The starting design is an antibody Fv modelled against an AsnC/Lrp ligand binding domain-containing transcription regulator from the Asgard group. It sits across a target loop and the largely acidic surface around it.

Target sequence, possibly one domain of the protein: MITAFVSLSVAPGSDEDIVKKVINDSIVSEAWLTTGEFDVLLILVAHDAEQVNDYVSKNLRELEDVIRIVVTFGLESIRRVS

Starting design: VH: EVQLVQSGAEVKKPGESLKISCKGSGYSITDYRMGWVRQMPGKGLEWMGIISPEYLYARYSPSFQGQVTISADKSITTAYLQWSSLKASDTAMYYCARSPVKGHGGALDLWGQGTLVTVSS VL: DIVMTQTPLSSPVTLGQPASISCRSSQSLVDDNGRSRLSWLQQRPGQPPRLLIYEASKRFSGVPDRFSGSGAGTDFTLKISRVEAEDVGVYYCMQNMQRLATFGGGTKVEIK

Co-folded model of the target and the binder:
């Protein structure tokens, strides 16, 4: 399994609408409303990068309220050692 | 036929509450979001925030977060702008303007006539 | 936040002559589909604003063809080919590239 971090900039007033459309998709692990350059952060958990790219192109890029998308793949998670 | 009609001018004292309205007609409420814009006397336009009448979630410009409440009643295609306690610095013209969910790049394609709010002792 | 800077602040023009208004954004306004999320508004004296141009260059319904928009990225221009008396007012650019929309400071067009 791989983790991808998908940052979206969205049209004014659309951030919760977009989250509601996608939050129940199995690939979507978390969604955050954020400040700064981007408005929504999605955390995706997928089999491979092809599954992530397929989801983004079919389920996010076609949404008119989604203005920009940046996909960042996790290389390795580093956990706190207790 | 397609129009946004705002409530009339208001003269208030500091500390009073106020709720102004913007009623849309001639279009489907699910096709548009409603934005609010302030114009202080002799000044430019300031984005206050926006609401989706279908989902009833408002988002605010940082300067207006916690200062006003944006709400809507989708059964009558009406958006509201509300203050719990007016200040003299709230004296301004307030416009509603709609943003299409689809088309026009989300530009504000229809504007209300404005509501002048005057707050003075 | 995306900062929108308009120039000039005031544009006195002779009737029948062209006017040109500039808007610069602090970030690119080009979305992933290549569209510019920039609009131009006109506010005549004592009136609400109205939409003139959307997506940087597209005239809204009912807007005369003497108004034209151009530009991409961060630099945008509104042109009035032949200024008429009814064009007096303040012109604003607006971006809706992100959740927080912002306006330019406005450009006053007046007849000299």

Numbering is sequential along each chain, not an antibody scheme. Heavy-chain R33 pairs with target D17 and D65, heavy-chain R59 with target D15 and E16, and light-chain R99 with target D15 and D39. Light-chain D31, D32, R37 and M97 gather around target I67.

All structures and binding effects here are computed, not measured in a laboratory. Each design modifies the current lead, the best so far.

## Design 1

Does the variant with light-chain D31W and R99D bind less well than the starting design?

Prediction: Yes, far less well. No reliable pose emerges. Aspartate at 99 would face target D15 and D39 with a like charge where arginine forms salt bridges, and tryptophan may crowd target I67.

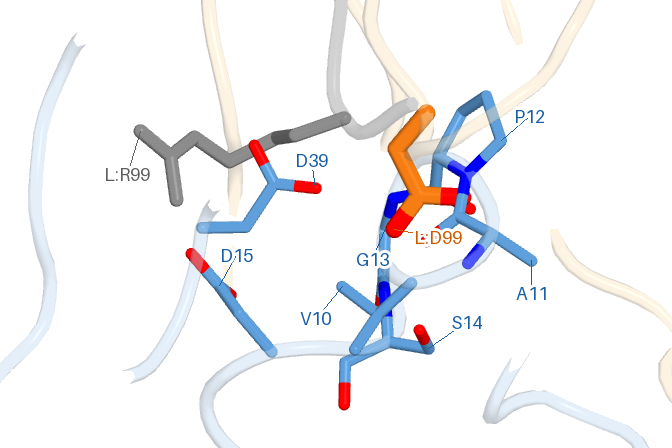
Light-chain R99D laid onto the earlier pose near target D15 and D39, with the old side chain gray, the new one orange and target residues blue. Dashes in these pictures mark polar contacts in a single prediction; the discussion ignores those that don't recur across predictions.

## Design 2

Would light-chain M97Q and R99Q compromise the hold on the target?

Prediction: Unlikely; the hold probably tightens. Q99 gives up arginine's salt bridges but keeps the backbone bond to target V10 and hydrogen-bonds to target G13 and D15. Q97 still touches target I67 but loses S9 and R68. These contacts do not readily explain the gain. Both changes carry forward.

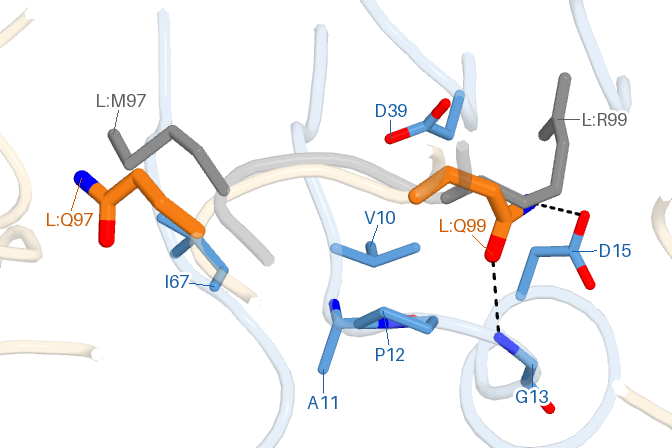
Light-chain R99Q and M97Q with target V10, G13, D15 and I67.

## Design 3

Should you expect light-chain N96P and Q99R to leave binding intact?

Prediction: No, it changes greatly for the worse. The binder finds no convincing placement. Since the starting design accommodates R99, suspicion falls on proline, which may distort the loop where N96 rests against target P12.

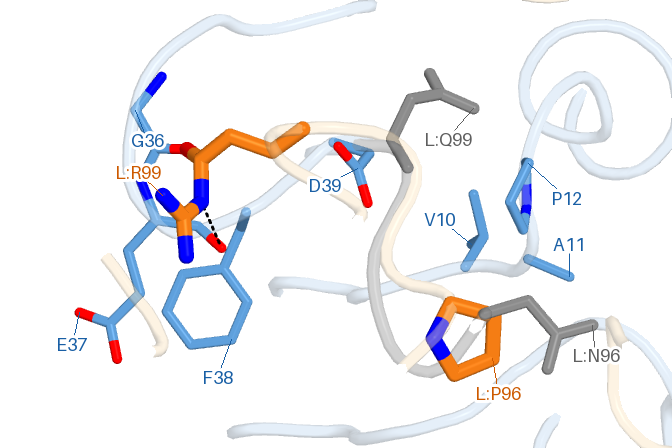
Light-chain Q99R and N96P with target V10, P12 and D39.

## Design 4

Is the variant with heavy-chain R59T and light-chain N96S and Q97M worth pursuing?

Prediction: Yes, it binds better. M97 regains contact with target R68 and a backbone bond to target S9, while S96 stays against target P12. T59 gives up the salt bridges to target D15 and E16, suggesting they are dispensable. Elsewhere, heavy-chain S52 gains a hydrogen bond to target D17. All three changes enter the current lead.

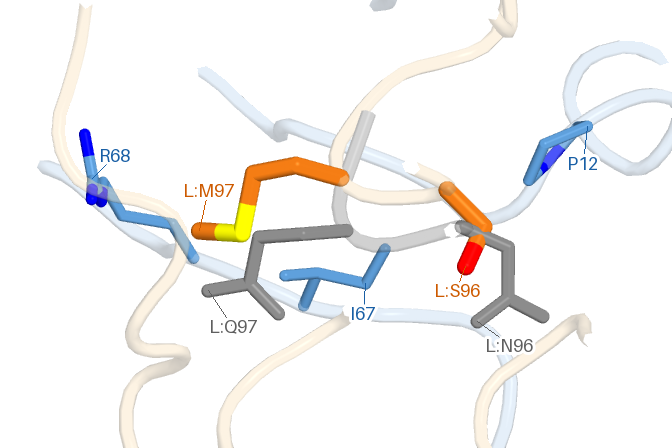
Light-chain Q97M and N96S with target P12, I67 and R68.

## Design 5

Do heavy-chain R33S and light-chain D31N strengthen binding?

Prediction: No, binding gets much weaker. The pose is uncertain. Short, neutral serine cannot replace arginine's salt bridges to target D17 and D65, a likelier cause than the mild swap beside target I67.

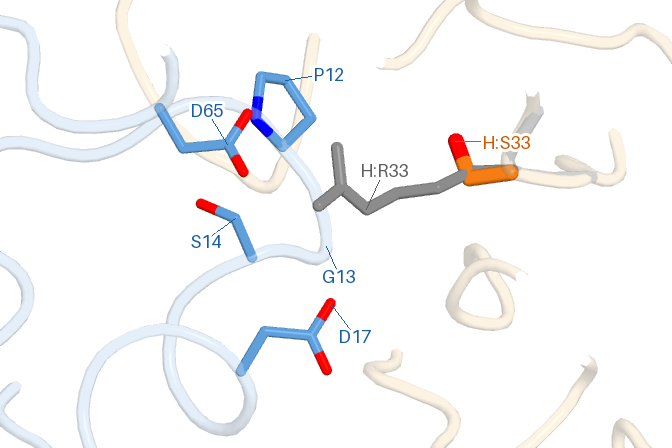
Heavy-chain R33S laid onto the earlier pose near target D17 and D65.

## Design 6

If you ordered heavy-chain Y57N with light-chain D31W and S96I, would it bind better or worse than the current lead?

Prediction: Worse; binding drops sharply. No dependable pose shows why. Asparagine removes a ring lying against target E16 and K20, while the larger light-chain residues may crowd target I67 and P12.

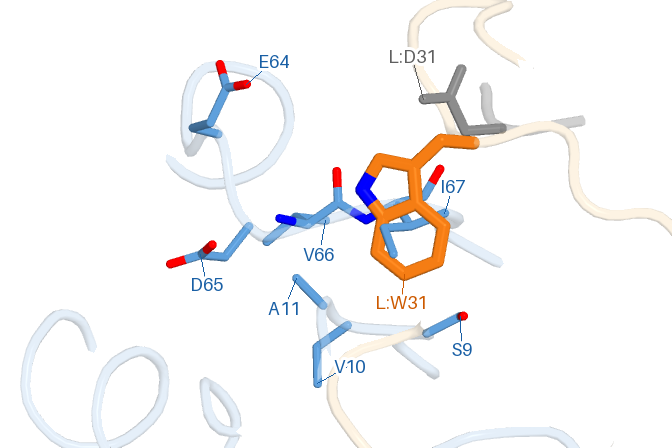
Light-chain D31W overlaid on the earlier pose near target I67.

## Design 7

Does the variant with light-chain D32Y and R37W bind less well than the current lead?

Prediction: Yes, much less well. Its placement is unresolved. Tyrosine cannot keep D32's salt bridge to target R61, and two bulky aromatics may not fit around target I67.

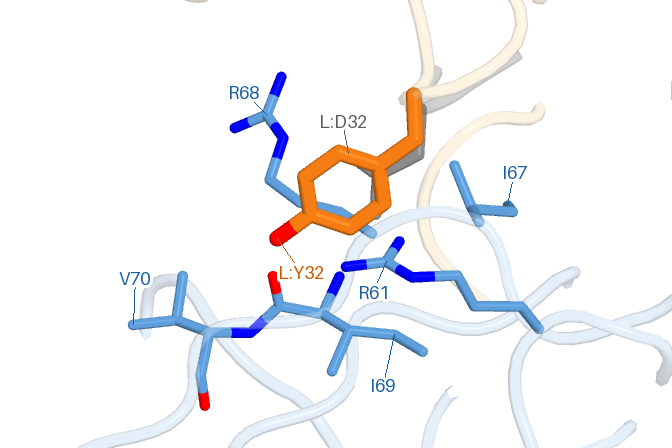
Light-chain D32Y laid onto the earlier pose near target R61 and I67.

## Design 8

Would heavy-chain I50L and light-chain M97L compromise the binder's hold?

Prediction: Yes, probably severely. These conservative swaps leave no trustworthy pose. I50 only grazes target P12 and G13, whereas M97 lies against target I67 and R68. Branched leucine may fit there less well than flexible methionine, but the size of the loss is unexplained.

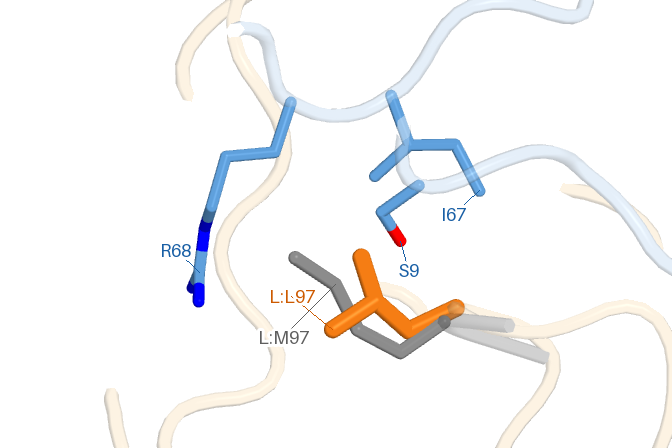
Light-chain M97L overlaid on the earlier pose near target S9, I67 and R68.

## Design 9

Should you expect heavy-chain Y55T and light-chain Q99R to change binding?

Prediction: Yes, for the better. R99 restores salt bridges to target D15 and D39, where glutamine offered only neutral contacts, and bonds to the backbone of target T34. T55 hydrogen-bonds to target D17 and leaves target K20, which now pairs with heavy-chain E54. Better charge matching plausibly helps at both sites, and both changes carry forward.

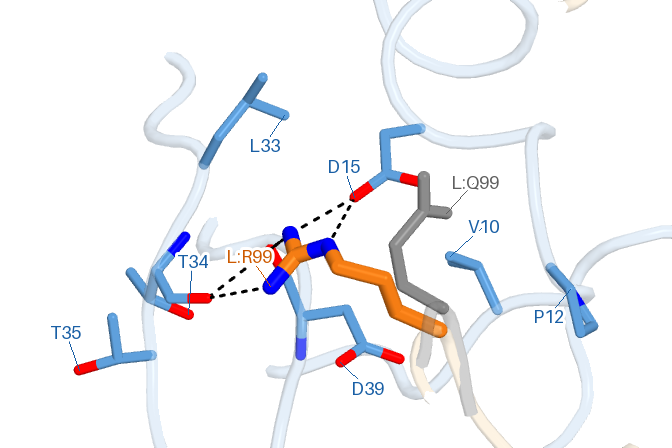
Light-chain Q99R with target D15, T34 and D39.

## Design 10

Is the variant with heavy-chain V101H and G103T and light-chain D31L worth pursuing?

Prediction: No, it binds far worse. Position 103 loses its backbone bond to target E64, perhaps because threonine cannot adopt glycine's shape. H101 remains marginal and L31 still meets target I67, but the salt bridges to target K20 and R61 disappear.

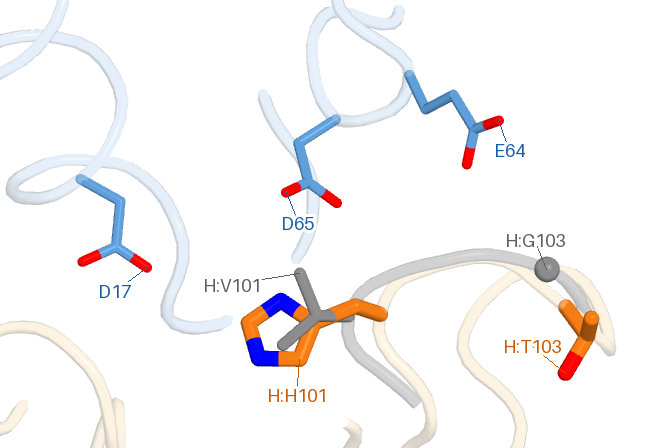
Heavy-chain V101H and G103T with target E64 and D65.

## Design 11

Do heavy-chain I29S and light-chain M97F strengthen binding?

Prediction: No, binding stays about the same. Position 29 makes no lasting target contact either way. F97 keeps target I67, loses R68 and makes a backbone bond to S9, so a ring seems tolerable here. Light-chain R99 loses its salt bridge to target D39. The current lead stays.

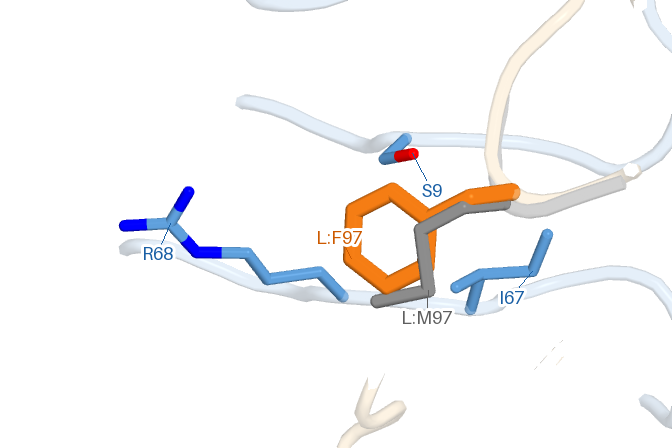
Light-chain M97F with target S9, I67 and R68.

## Design 12

Suppose you are weighing heavy-chain S52Y with light-chain R99F. Does it bind better or worse?

Prediction: Worse, by a wide margin. No clear pose forms. Phenylalanine offers no charge to target D15 and D39, and tyrosine may be too large where serine bonds to target D17.

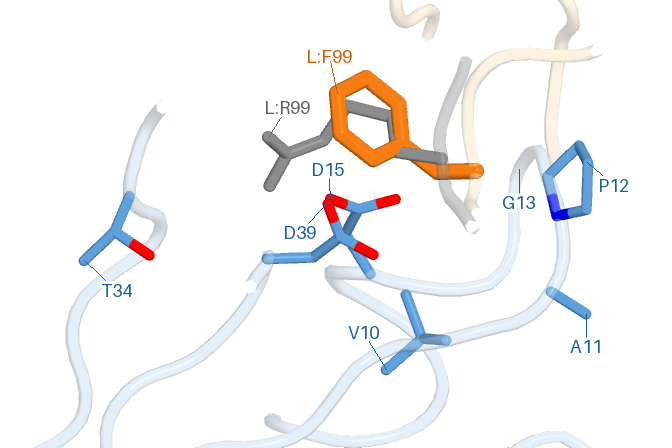
Light-chain R99F laid onto the earlier pose near target D15 and D39.

## Design 13

Does the variant with light-chain D32E and A101S bind less well than the current lead?

Prediction: Yes, less well. E32 keeps the salt bridge to target R61, and S101, like alanine, only brushes target P12. Glutamate's extra length may shift the binder: heavy-chain R33 and light-chain R99 lose bonds to the backbones of target G13 and T34 respectively, although R99 gains one to G13.

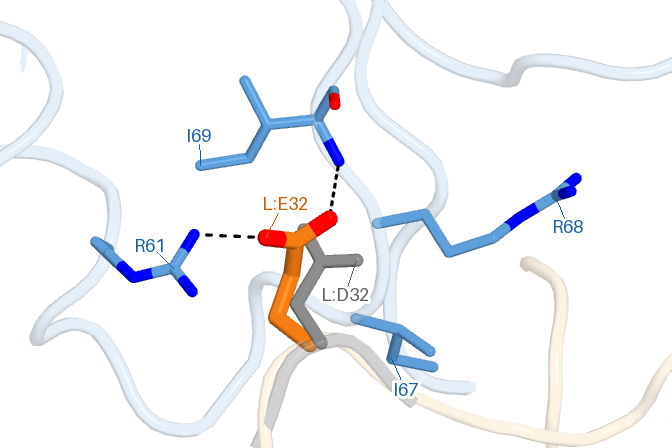
Light-chain D32E with target R61, I67, R68 and I69.

## Design 14

Would heavy-chain K102V and light-chain R37T loosen the hold on the target?

Prediction: Yes, probably greatly. The pose becomes doubtful. Both changes remove positive charge near target E64, and threonine is probably too short to reach that residue's backbone or target I67 as R37 does.

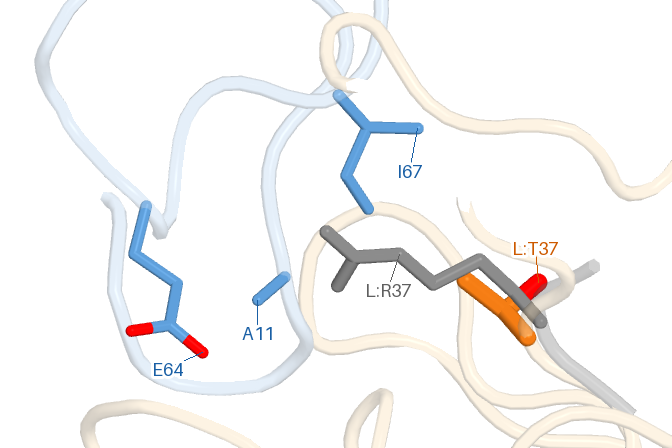
Light-chain R37T overlaid on the earlier pose near target E64 and I67.

## Design 15

Should you expect heavy-chain S52T and Y57L with light-chain D32G to leave binding intact?

Prediction: No, it becomes far worse. The binder cannot be placed with confidence. Glycine removes the carboxylate facing target R61, leucine replaces a ring touching target E16 and L33, and threonine may disturb the bond to target D17. Any could contribute.

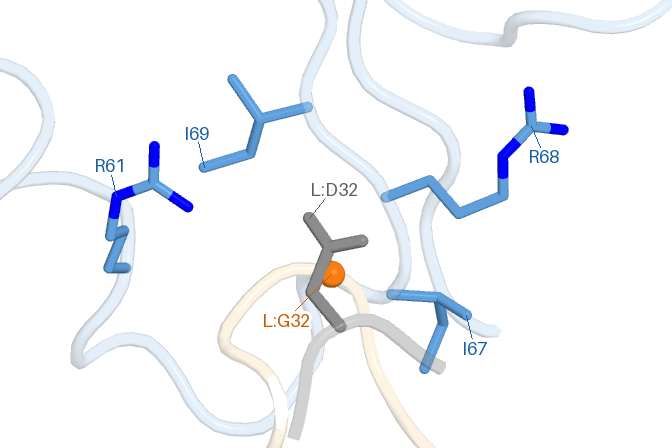
Light-chain D32G with target R61, I67 and I69.

## Design 16

Is the variant with heavy-chain Y57F and light-chain S96K worth pursuing?

Prediction: No, it binds worse. The binder sits differently: F57 meets target G13 instead of E16 and L33, and K96 leaves target P12 to pair with target E64. The new salt bridge apparently does not make up for the rearrangement.

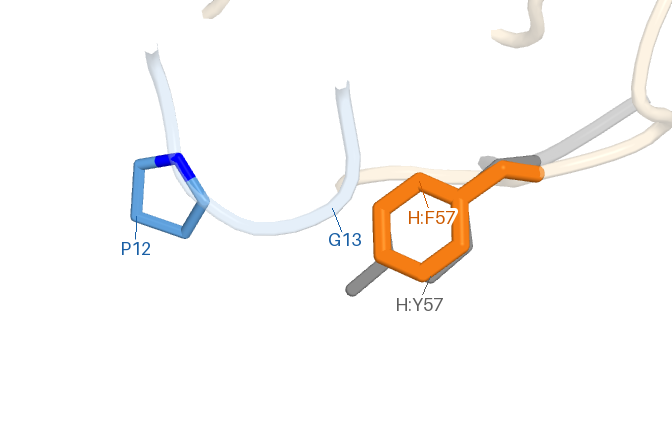
Heavy-chain Y57F near target P12 and G13, with the old binder laid onto the new pose.

## Design 17

Do heavy-chain G106Q and light-chain S96N strengthen binding?

Prediction: Yes, they strengthen it. Q106 hydrogen-bonds to target D65 where glycine made no stable contact, while N96 stays against target P12. An amide reaching a carboxylate is a plausible reason, though neither change is tested alone. Both carry forward.

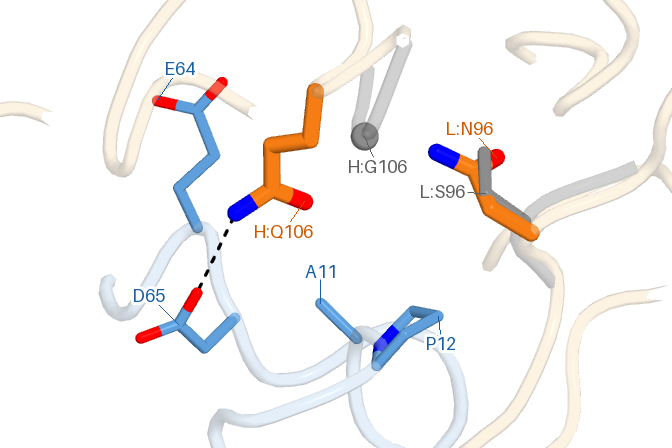
Light-chain S96N and heavy-chain G106Q with target P12 and D65.

## Design 18

If you ordered heavy-chain R33Q with light-chain R99Y, would it bind better or worse than the current lead?

Prediction: Far worse. No credible pose remains, probably because neutral side chains replace the arginines that pair with target D17 and D65 on one side and D15 and D39 on the other.

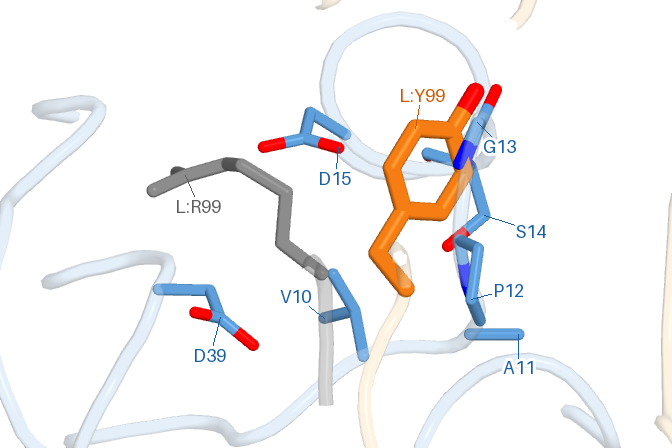
Light-chain R99Y laid onto the earlier pose near target D15 and D39.

## What the target wants

Design 17 ranks best, with far better predicted binding than the start.

Its sequence: VH: EVQLVQSGAEVKKPGESLKISCKGSGYSITDYRMGWVRQMPGKGLEWMGIISPETLYATYSPSFQGQVTISADKSITTAYLQWSSLKASDTAMYYCARSPVKGHGQALDLWGQGTLVTVSS VL: DIVMTQTPLSSPVTLGQPASISCRSSQSLVDDNGRSRLSWLQQRPGQPPRLLIYEASKRFSGVPDRFSGSGAGTDFTLKISRVEAEDVGVYYCMQNMQRLATFGGGTKVEIK

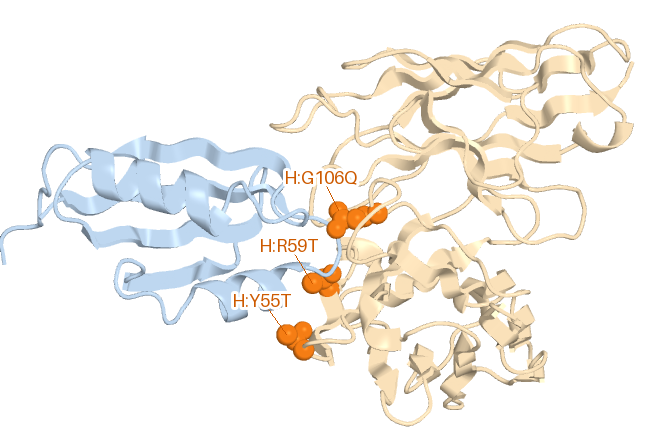
The final complex, target pale blue and binder pale orange, with side chains that differ from the start as orange spheres.

The light chain ends as it began, so the predicted gain belongs jointly to heavy-chain Y55T, R59T and G106Q. Because changes always come in groups, preferences at single positions are inferences.

The predictions favor arginine at heavy-chain 33 and light-chain 99 to meet the target's aspartates, although glutamine also serves at 99. Around them they favor neutral hydrogen-bonding side chains: heavy-chain S52 and T55 for target D17, and heavy-chain Q106 for target D65. They also favor keeping heavy-chain Y57 against target E16 and L33, and heavy-chain G103 beside target E64.

On the light chain, they favor aspartate at 32 for target R61, a small polar residue at 96 against target P12, and D31, R37 and methionine or phenylalanine at 97 around target I67.

They disfavor acidic or aromatic residues at light-chain 99, added bulk at light-chain 31 and 32, proline, isoleucine or lysine at light-chain 96, and losing the arginine at heavy-chain 33 or light-chain 37.